# Side-chain changes in a minibinder against a HutD family protein

A lone tryptophan, carried on a loop, distinguished the site on the target, a HutD family protein from Pseudoclavibacter. The binder was a 64-residue minibinder with two helices joined by a loop. All structures and shifts in binding came from computation, and none was measured.

Target sequence: MSIRAFRSQRVPITHRSPEEVWRSETPFGAAALVYSADPWRATASGHGLPTAELIADEKQHRGAAWVAPEGTFRFPMQLVVGGVAGEVTQPHARRFDLQLTRRSRTVRARVDGTEWTMRGVGLSSVQLSRNGAPVVTSGASFTSHRLDAGCTPRDLAVAIALSPLRATLFVLTSLA

Starting binder: MTEKEKKKIKKIIKKTARKQVYKVLRRADNGAENGEYMTPDDATDAIVSTKKRAAKLLKKVRES

The predicted pose of the binder on its target:
Amino acid sequence: MSIRAFRSQRVPITHRSPEEVWRSETPFGAAALVYSADPWRATASGHGLPTAELIADEKQHRGAAWVAPEGTFRFPMQLVVGGVAGEVTQPHARRFDLQLTRRSRTVRARVDGTEWTMRGVGLSSVQLSRNGAPVVTSGASFTSHRLDAGCTPRDLAVAIALSPLRATLFVLTSLA
Amino acid sequence: MTEKEKKKIKKIIKKTARKQVYKVLRRADNGAENGEYMTPDDATDAIVSTKKRAAKLLKKVRES
Repeated sequence: MSIRAFRSQRVPITHRSPEEVWRSETPFGAAALVYSADPWRATASGHGLPTAELIADEKQHRGAAWVAPEGTFRFPMQLVVGGVAGEVTQPHARRFDLQLTRRSRTVRARVDGTEWTMRGVGLSSVQLSRNGAPVVTSGASFTSHRLDAGCTPRDLAVAIALSPLRATLFVLTSLA
Repeated sequence: MTEKEKKKIKKIIKKTARKQVYKVLRRADNGAENGEYMTPDDATDAIVSTKKRAAKLLKKVRES
């Protein structure tokens, strides 16, 4: 059961650091995603959301904030939610061209005993689940969203922060 | 078209789409395309477009 649907906007690149790349009037309040550099970071924040920050390893990315993190398939990365640090991995991924199996197309985040998984659904949707229960489903462009009944502001913050990694989730799923 | 021919063409379509997706992923990693980098959104758009195009071609083969 979905309790709310809402839309968001991708923001045109300005080639600055930090750089807002996405914003929305979510059911929990206004929210934005901001990229920054050195190291590359994607920071989700808003009035009604805890801050969630996806951080690339310093060795993986240096340079412009608007560029995809170097080594986008070299996990783990760090996720910090409300100041509590955890880890983001892509289970069963090994190498970019040999590791893109159905199982490897899951991004897993673990923070303070909570596990989120992000998976591609169909040709063009992405779904975040908390401890196995769906909480947010979004279009692949990340401009349309549905919140499941159990979705919390923390869940949505995590979904926004992990959204840059969704490219890896659409490799070879649902080609039939 | 025979079922054997359909199966062969479907394999080619899937293989070609996979190669294109891997090319996008390499551009997003280590600058495999002469240092041209992609934003996370650009990479996602390119992959999804490739998948949608392949799905359309596969449908045409199934219905031929």

Each trial changed binder residues in the template, the best design up to that point.

## 1. R18F, N30D and D45L

R18F, N30D and D45L sharply decreased predicted affinity. In the template, Arg18 lay against target Leu172, Asp45 formed a salt bridge with target Arg10, and Asn30 had no stable partner. Leucine could not preserve that charge pair, which may have contributed, but the variant could not be placed reliably.

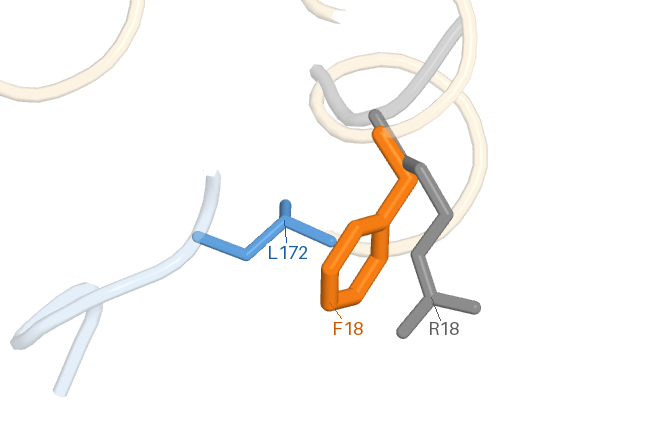
R18F beside target Leu172, overlaid on the template's pose, with the old side chain gray, the new one orange and the target blue. These views use one predicted model apiece and draw its polar contacts as dashes; the discussion ignores those that don't recur across predictions.

## 2. D29I, D45S and A55L

D29I, D45S and A55L were expected to reduce affinity greatly. Binder Asp29 had hydrogen-bonded to the backbone of target Gly71, while binder Ala55 grazed target Leu123 and Leu175. No dependable complex emerged, possibly because both that hydrogen bond and the Asp45 salt bridge were forfeited.

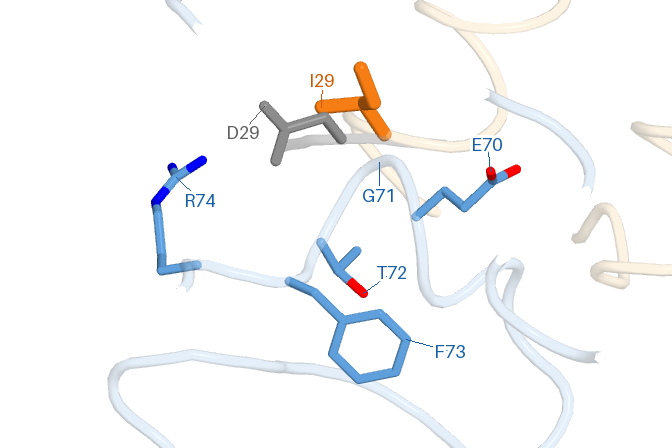
D29I beside target residues Glu70 to Arg74.

## 3. Y22R, D41L and K52N

Predicted affinity decreased steeply with Y22R, D41L and K52N. Binder Tyr22 had rested on target Phe96, Asp97 and Leu100, Asp41 had paired with target Arg10 and Arg166, and Lys52 had brushed target Ser124. Removing an acid beside two arginines was plausibly costly, although the new pose was too uncertain to tell.

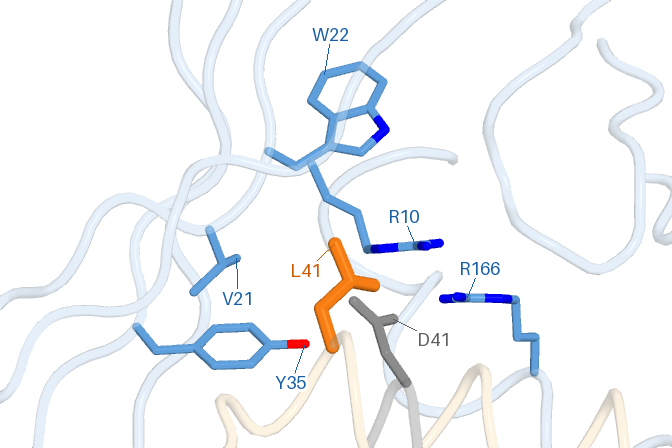
D41L among target Arg10, Tyr35 and Arg166.

## 4. Y22K, T39S and P40A

Y22K, T39S and P40A brought a large decrease in predicted affinity. Binder Thr39 had touched target Ile13 and Trp66, and Pro40, opening the second helix, had met target Tyr35, Ala68 and Pro164. Losing the tyrosine and proline rings may explain why no convincing pose was found.

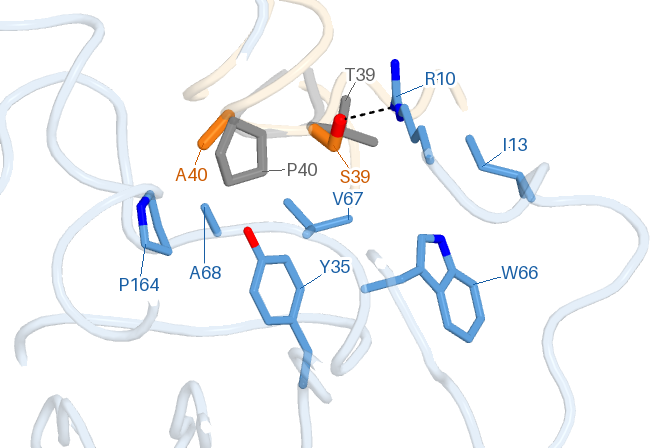
P40A and T39S near target Ile13, Tyr35, Trp66 and Pro164.

## 5. Q20E, Y22F and T39S

Q20E, Y22F and T39S were expected to enhance affinity, and all entered the template. Binder position 20 had no lasting contact before or after. Phe22 only grazed target Leu98 and Leu100, and Ser39 only brushed target Ile13, Trp66 and Ala68. Binder Asp41 also lost its salt bridge to target Arg10. These lighter contacts did not explain the gain.

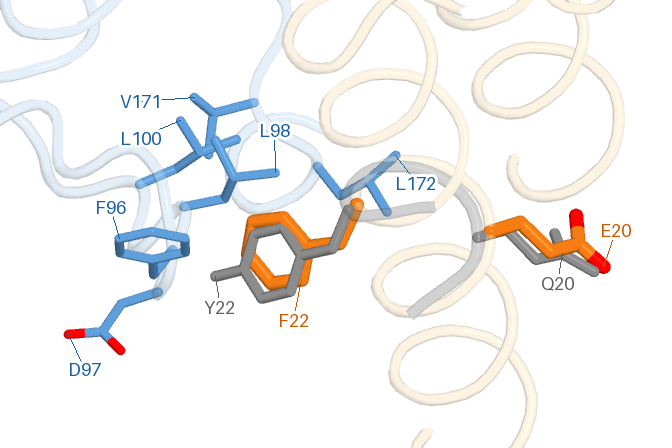
Y22F and Q20E with target Phe96, Leu98 and Leu100.

## 6. F22I, D29Y and S39T

With F22I, D29Y and S39T, predicted affinity decreased. Binder Ile22 settled against target Leu100, and Thr39 against target Ile13. Binder Tyr29 reached target Phe73 and Phe96 but gave up aspartate's hydrogen bond to the target backbone, a loss the added packing perhaps failed to repay.

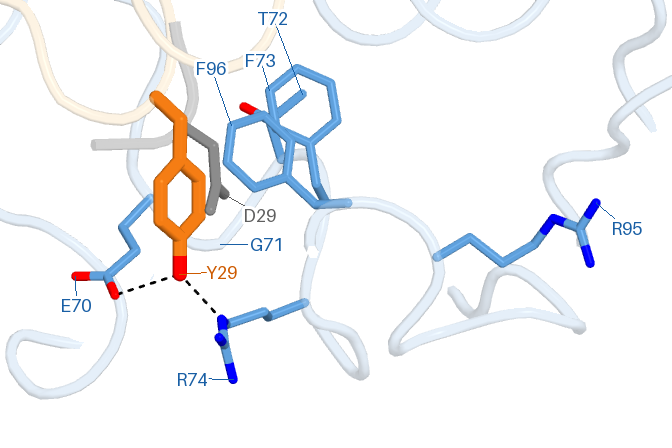
D29Y near target Gly71, Phe73 and Phe96.

## 7. V21S, D41E and K51R

With V21S, D41E and K51R, predicted affinity increased, and the variant became the template. Binder Ser21 touched target Val171, whereas the preceding template's valine had no steady partner. Glu41 stayed against target Arg10 and exchanged a salt bridge with target Arg166 for a hydrogen bond to target Tyr35.

Binder Arg51 kept lysine's packing against target Phe170 and Leu175 and hydrogen-bonded to the target backbone at Gly122, Leu123, Phe170 and Thr173. Arginine's several donors probably suited these loop carbonyls, although its contribution was not isolated.

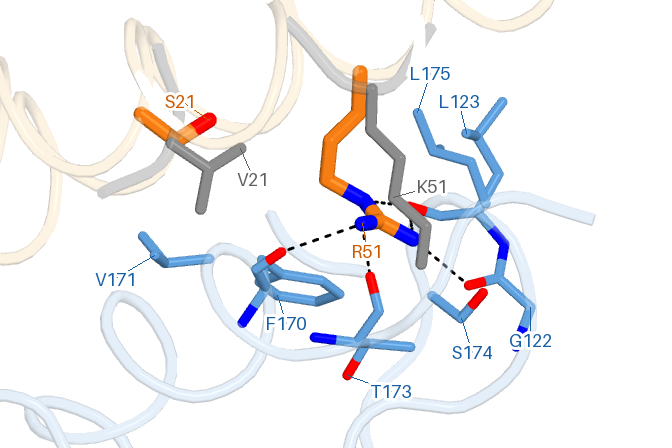
K51R and V21S with target Gly122, Leu123, Phe170, Val171 and Thr173.

## 8. A28Q, A32M and A43G

A28Q, A32M and A43G were expected to reduce affinity severely. Binder Ala28 and Ala43 had both lain against target Trp66, and Ala32 against target Gly63 and Ala64. The variant found no reliable placement. Longer side chains may have crowded this loop, while glycine removed a methyl contact and could have loosened the helix.

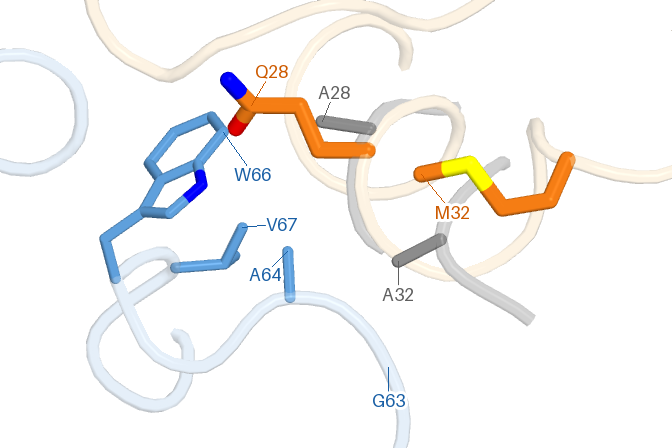
A32M and A28Q, overlaid on the template's pose, beside target Gly63, Ala64 and Trp66.

## 9. S21K, L25W and Y37N

A large decrease in predicted affinity followed S21K, L25W and Y37N. Binder Lys21 still touched target Val171, but Trp25 met target Ala167 in place of Thr168 and Val171, and Asn37 lost tyrosine's contact with target His15. The binder shifted, perhaps to accommodate the bulky indole.

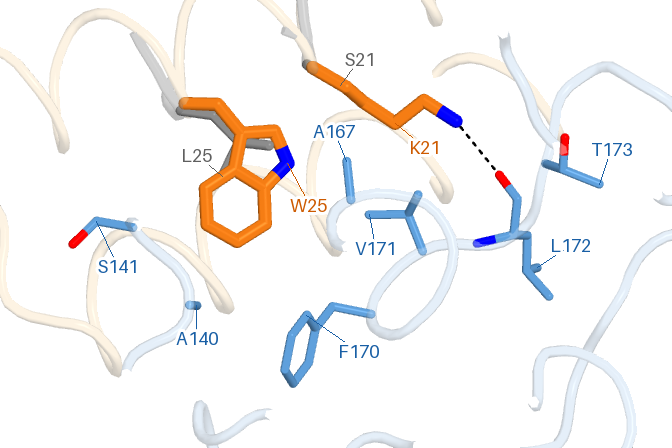
L25W and S21K near target Ala167 and Val171, with the template overlaid on the new pose.

## 10. S21L, P40D and D45Y

S21L, P40D and D45Y decreased predicted affinity substantially. The binder adopted a different pose, although Leu21 remained on target Val171. Binder Asp40 left proline's niche among target Tyr35, Trp66 and Pro164 to hydrogen-bond with target Ser141 and Ser144, suggesting that the niche disfavored charge. Tyr45 lost the salt bridge to target Arg10.

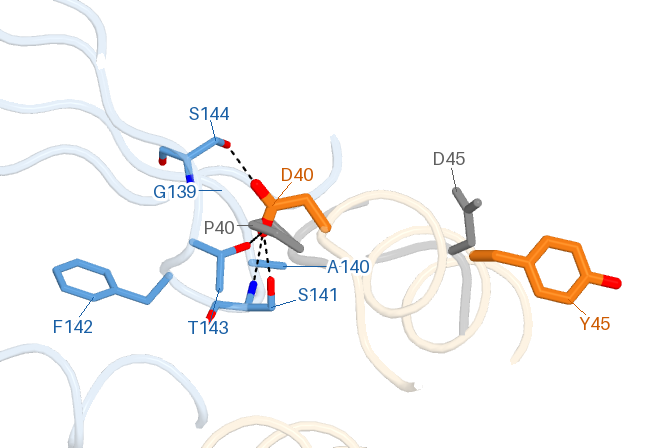
P40D and D45Y with target Gly139 to Ser144, the template overlaid on the new pose.

## 11. A28V, E41R and T44S

A28V, E41R and T44S were expected to reduce affinity markedly. Binder Thr44 had fitted against target Ala140, Arg166 and Phe170, and serine offered less surface. Binder Arg41 might also have repelled target Arg10, and Val28 crowded target Trp66, but no trustworthy pose supported these inferences.

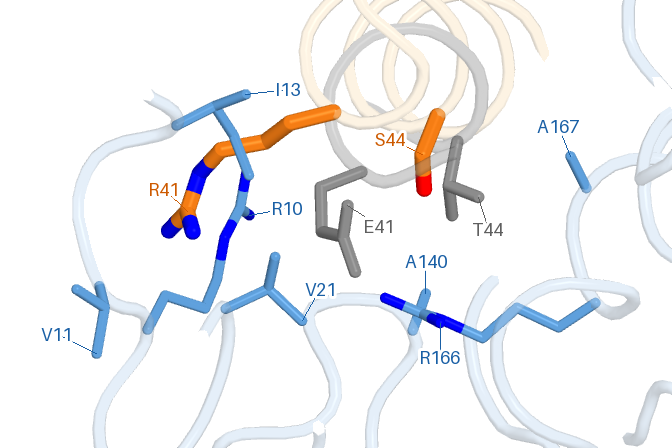
E41R and T44S, overlaid on the template's pose, near target Arg10, Ala140 and Arg166.

## 12. D29N, E33Y and E41F

Predicted affinity decreased greatly after D29N, E33Y and E41F. In a shifted pose, binder Asn29 lost a hydrogen bond to the backbone of target Ala64, and Tyr33 lost light contacts with target Arg62 and Gly63. Phe41 reached target Trp22, Leu33 and Phe142 but lacked the bond to target Tyr35. New nonpolar contacts apparently did not offset these losses.

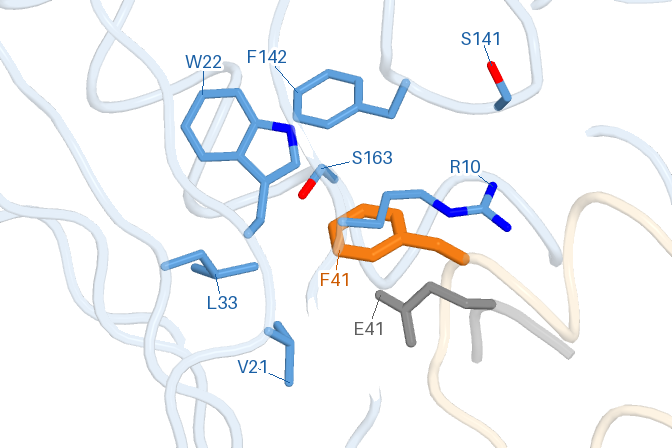
E41F among target Arg10, Trp22, Leu33 and Phe142.

## 13. P40V, E41Q and A43F

P40V, E41Q and A43F led to a steep decrease in predicted affinity. They removed the proline beside target Tyr35 and Pro164, neutralized the acid near target Arg10, and put a large ring where alanine had met target Trp66. Any of these could account for the unresolved pose.

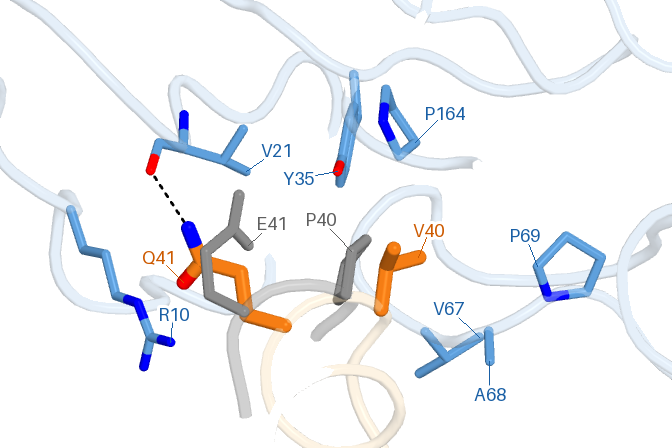
P40V and E41Q near target Arg10, Tyr35 and Pro164.

## 14. S21H, R51M and K52M

S21H, R51M and K52M were expected to reduce affinity strongly. Binder Ser21 had contacted target Val171, and Lys52 target Leu123. Methionine could not reproduce Arg51's hydrogen bonds to the target backbone, one possible reason that no credible complex formed.

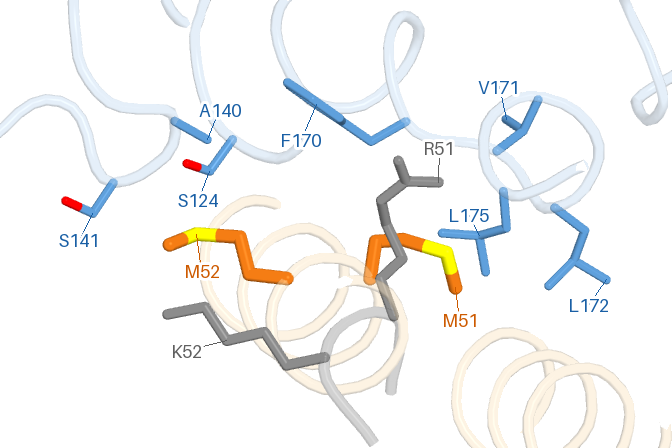
R51M and K52M near target Ser124, Phe170 and Leu175.

## 15. D29R, P40A and R51K

For D29R, P40A and R51K, predicted affinity decreased sharply. The pose shifted, and binder Arg29 lay near target Arg74 and Arg95, where repulsion was likely. Of proline's partners, Ala40 retained only target Pro164. Lys51 bonded to the target backbone at Phe170 and Thr173, but no longer at Gly122 or Leu123.

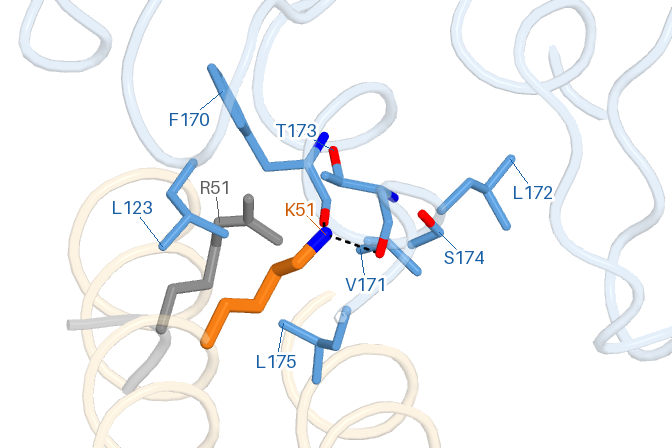
R51K with target Leu123, Phe170, Thr173 and Leu175.

## 16. K10E, R18Y and F22I

K10E, R18Y and F22I increased predicted affinity and were carried into the template. Where binder Arg18 had skimmed target Leu100 and Val171, Tyr18 lay against both, as well as target Leu172 and Thr173. Ile22 kept target Val171 but released Leu172, and position 10 remained without a steady partner. The tyrosine ring plausibly suited this largely nonpolar patch, although it was not tested alone.

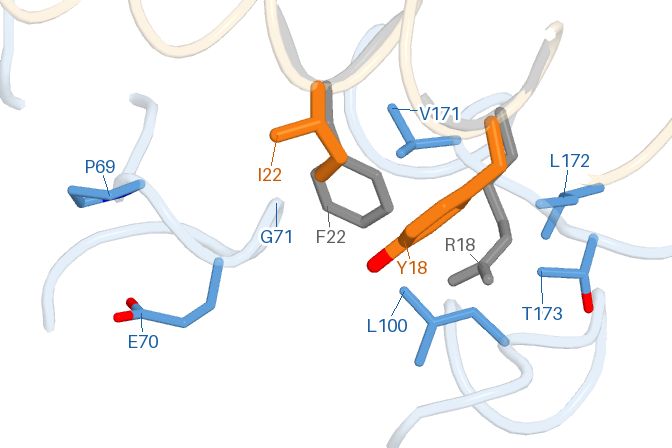
R18Y and F22I beside target Leu100, Val171, Leu172 and Thr173.

## 17. I22E, S39E and E41L

I22E, S39E and E41L were expected to reduce affinity greatly. Binder Glu22 scarcely reached target Val171. Leu41 met target Arg10, Trp22 and Ser163, while Glu39 took over the hydrogen bond to target Tyr35 and paired with target Arg10. The binder shifted, separating its Tyr18, Leu25 and Ala28 from target Leu100, Val67 and Trp66, respectively, which may have outweighed the new contacts.

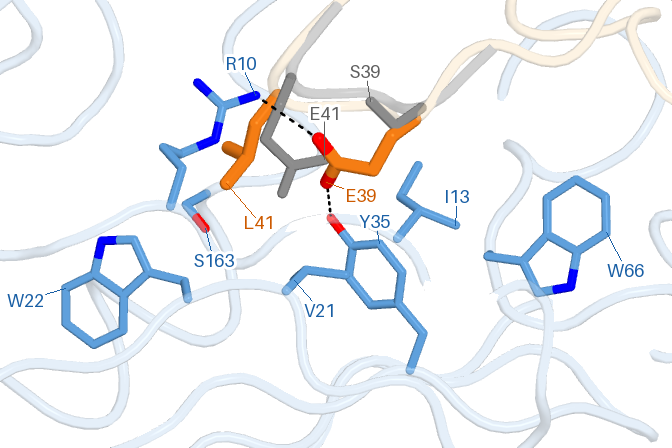
E41L and S39E among target Arg10, Ile13, Trp22 and Tyr35.

## The best design and what the predictions favored

The best design came from trial 16 and carried K10E, R18Y, Q20E, V21S, Y22I, T39S, D41E and K51R. Its interface was modelled with confidence, and its predicted affinity far exceeded that of the start.

Final binder: MTEKEKKKIEKIIKKTAYKESIKVLRRADNGAENGEYMSPEDATDAIVSTRKRAAKLLKKVRES

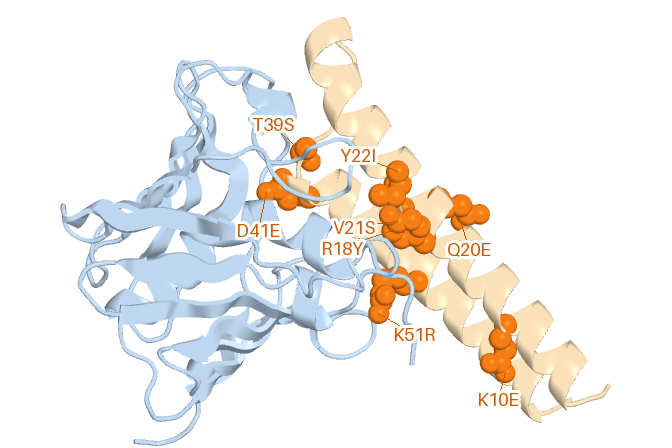
The final complex, with the target pale blue, the binder pale orange and side chains differing from the start as orange spheres.

Because changes always came in groups, preferences at single positions remained inferences. The predictions favored nonpolar cover of target Phe170 and Val171, supplied by binder Tyr18, Ile22, Leu25, Ile47 and Val48 alongside the small polar Ser21 and Thr44. Around target Trp66 they favored compact binder residues, namely Ala28, Ala32, Pro40 and Ala43. The preferred polar anchors were binder Asp29, finally paired with target Arg74, the acids Glu41, Asp42 and Asp45 around target Arg10, and Arg51 bonding to the target's loop backbone despite nearby target Arg102.

The predictions disfavored binders with a charge at position 22, extra bulk at 25, 28, 32 or 43, a replacement for Pro40 or Arg51, or no acid at 29, 41 or 45.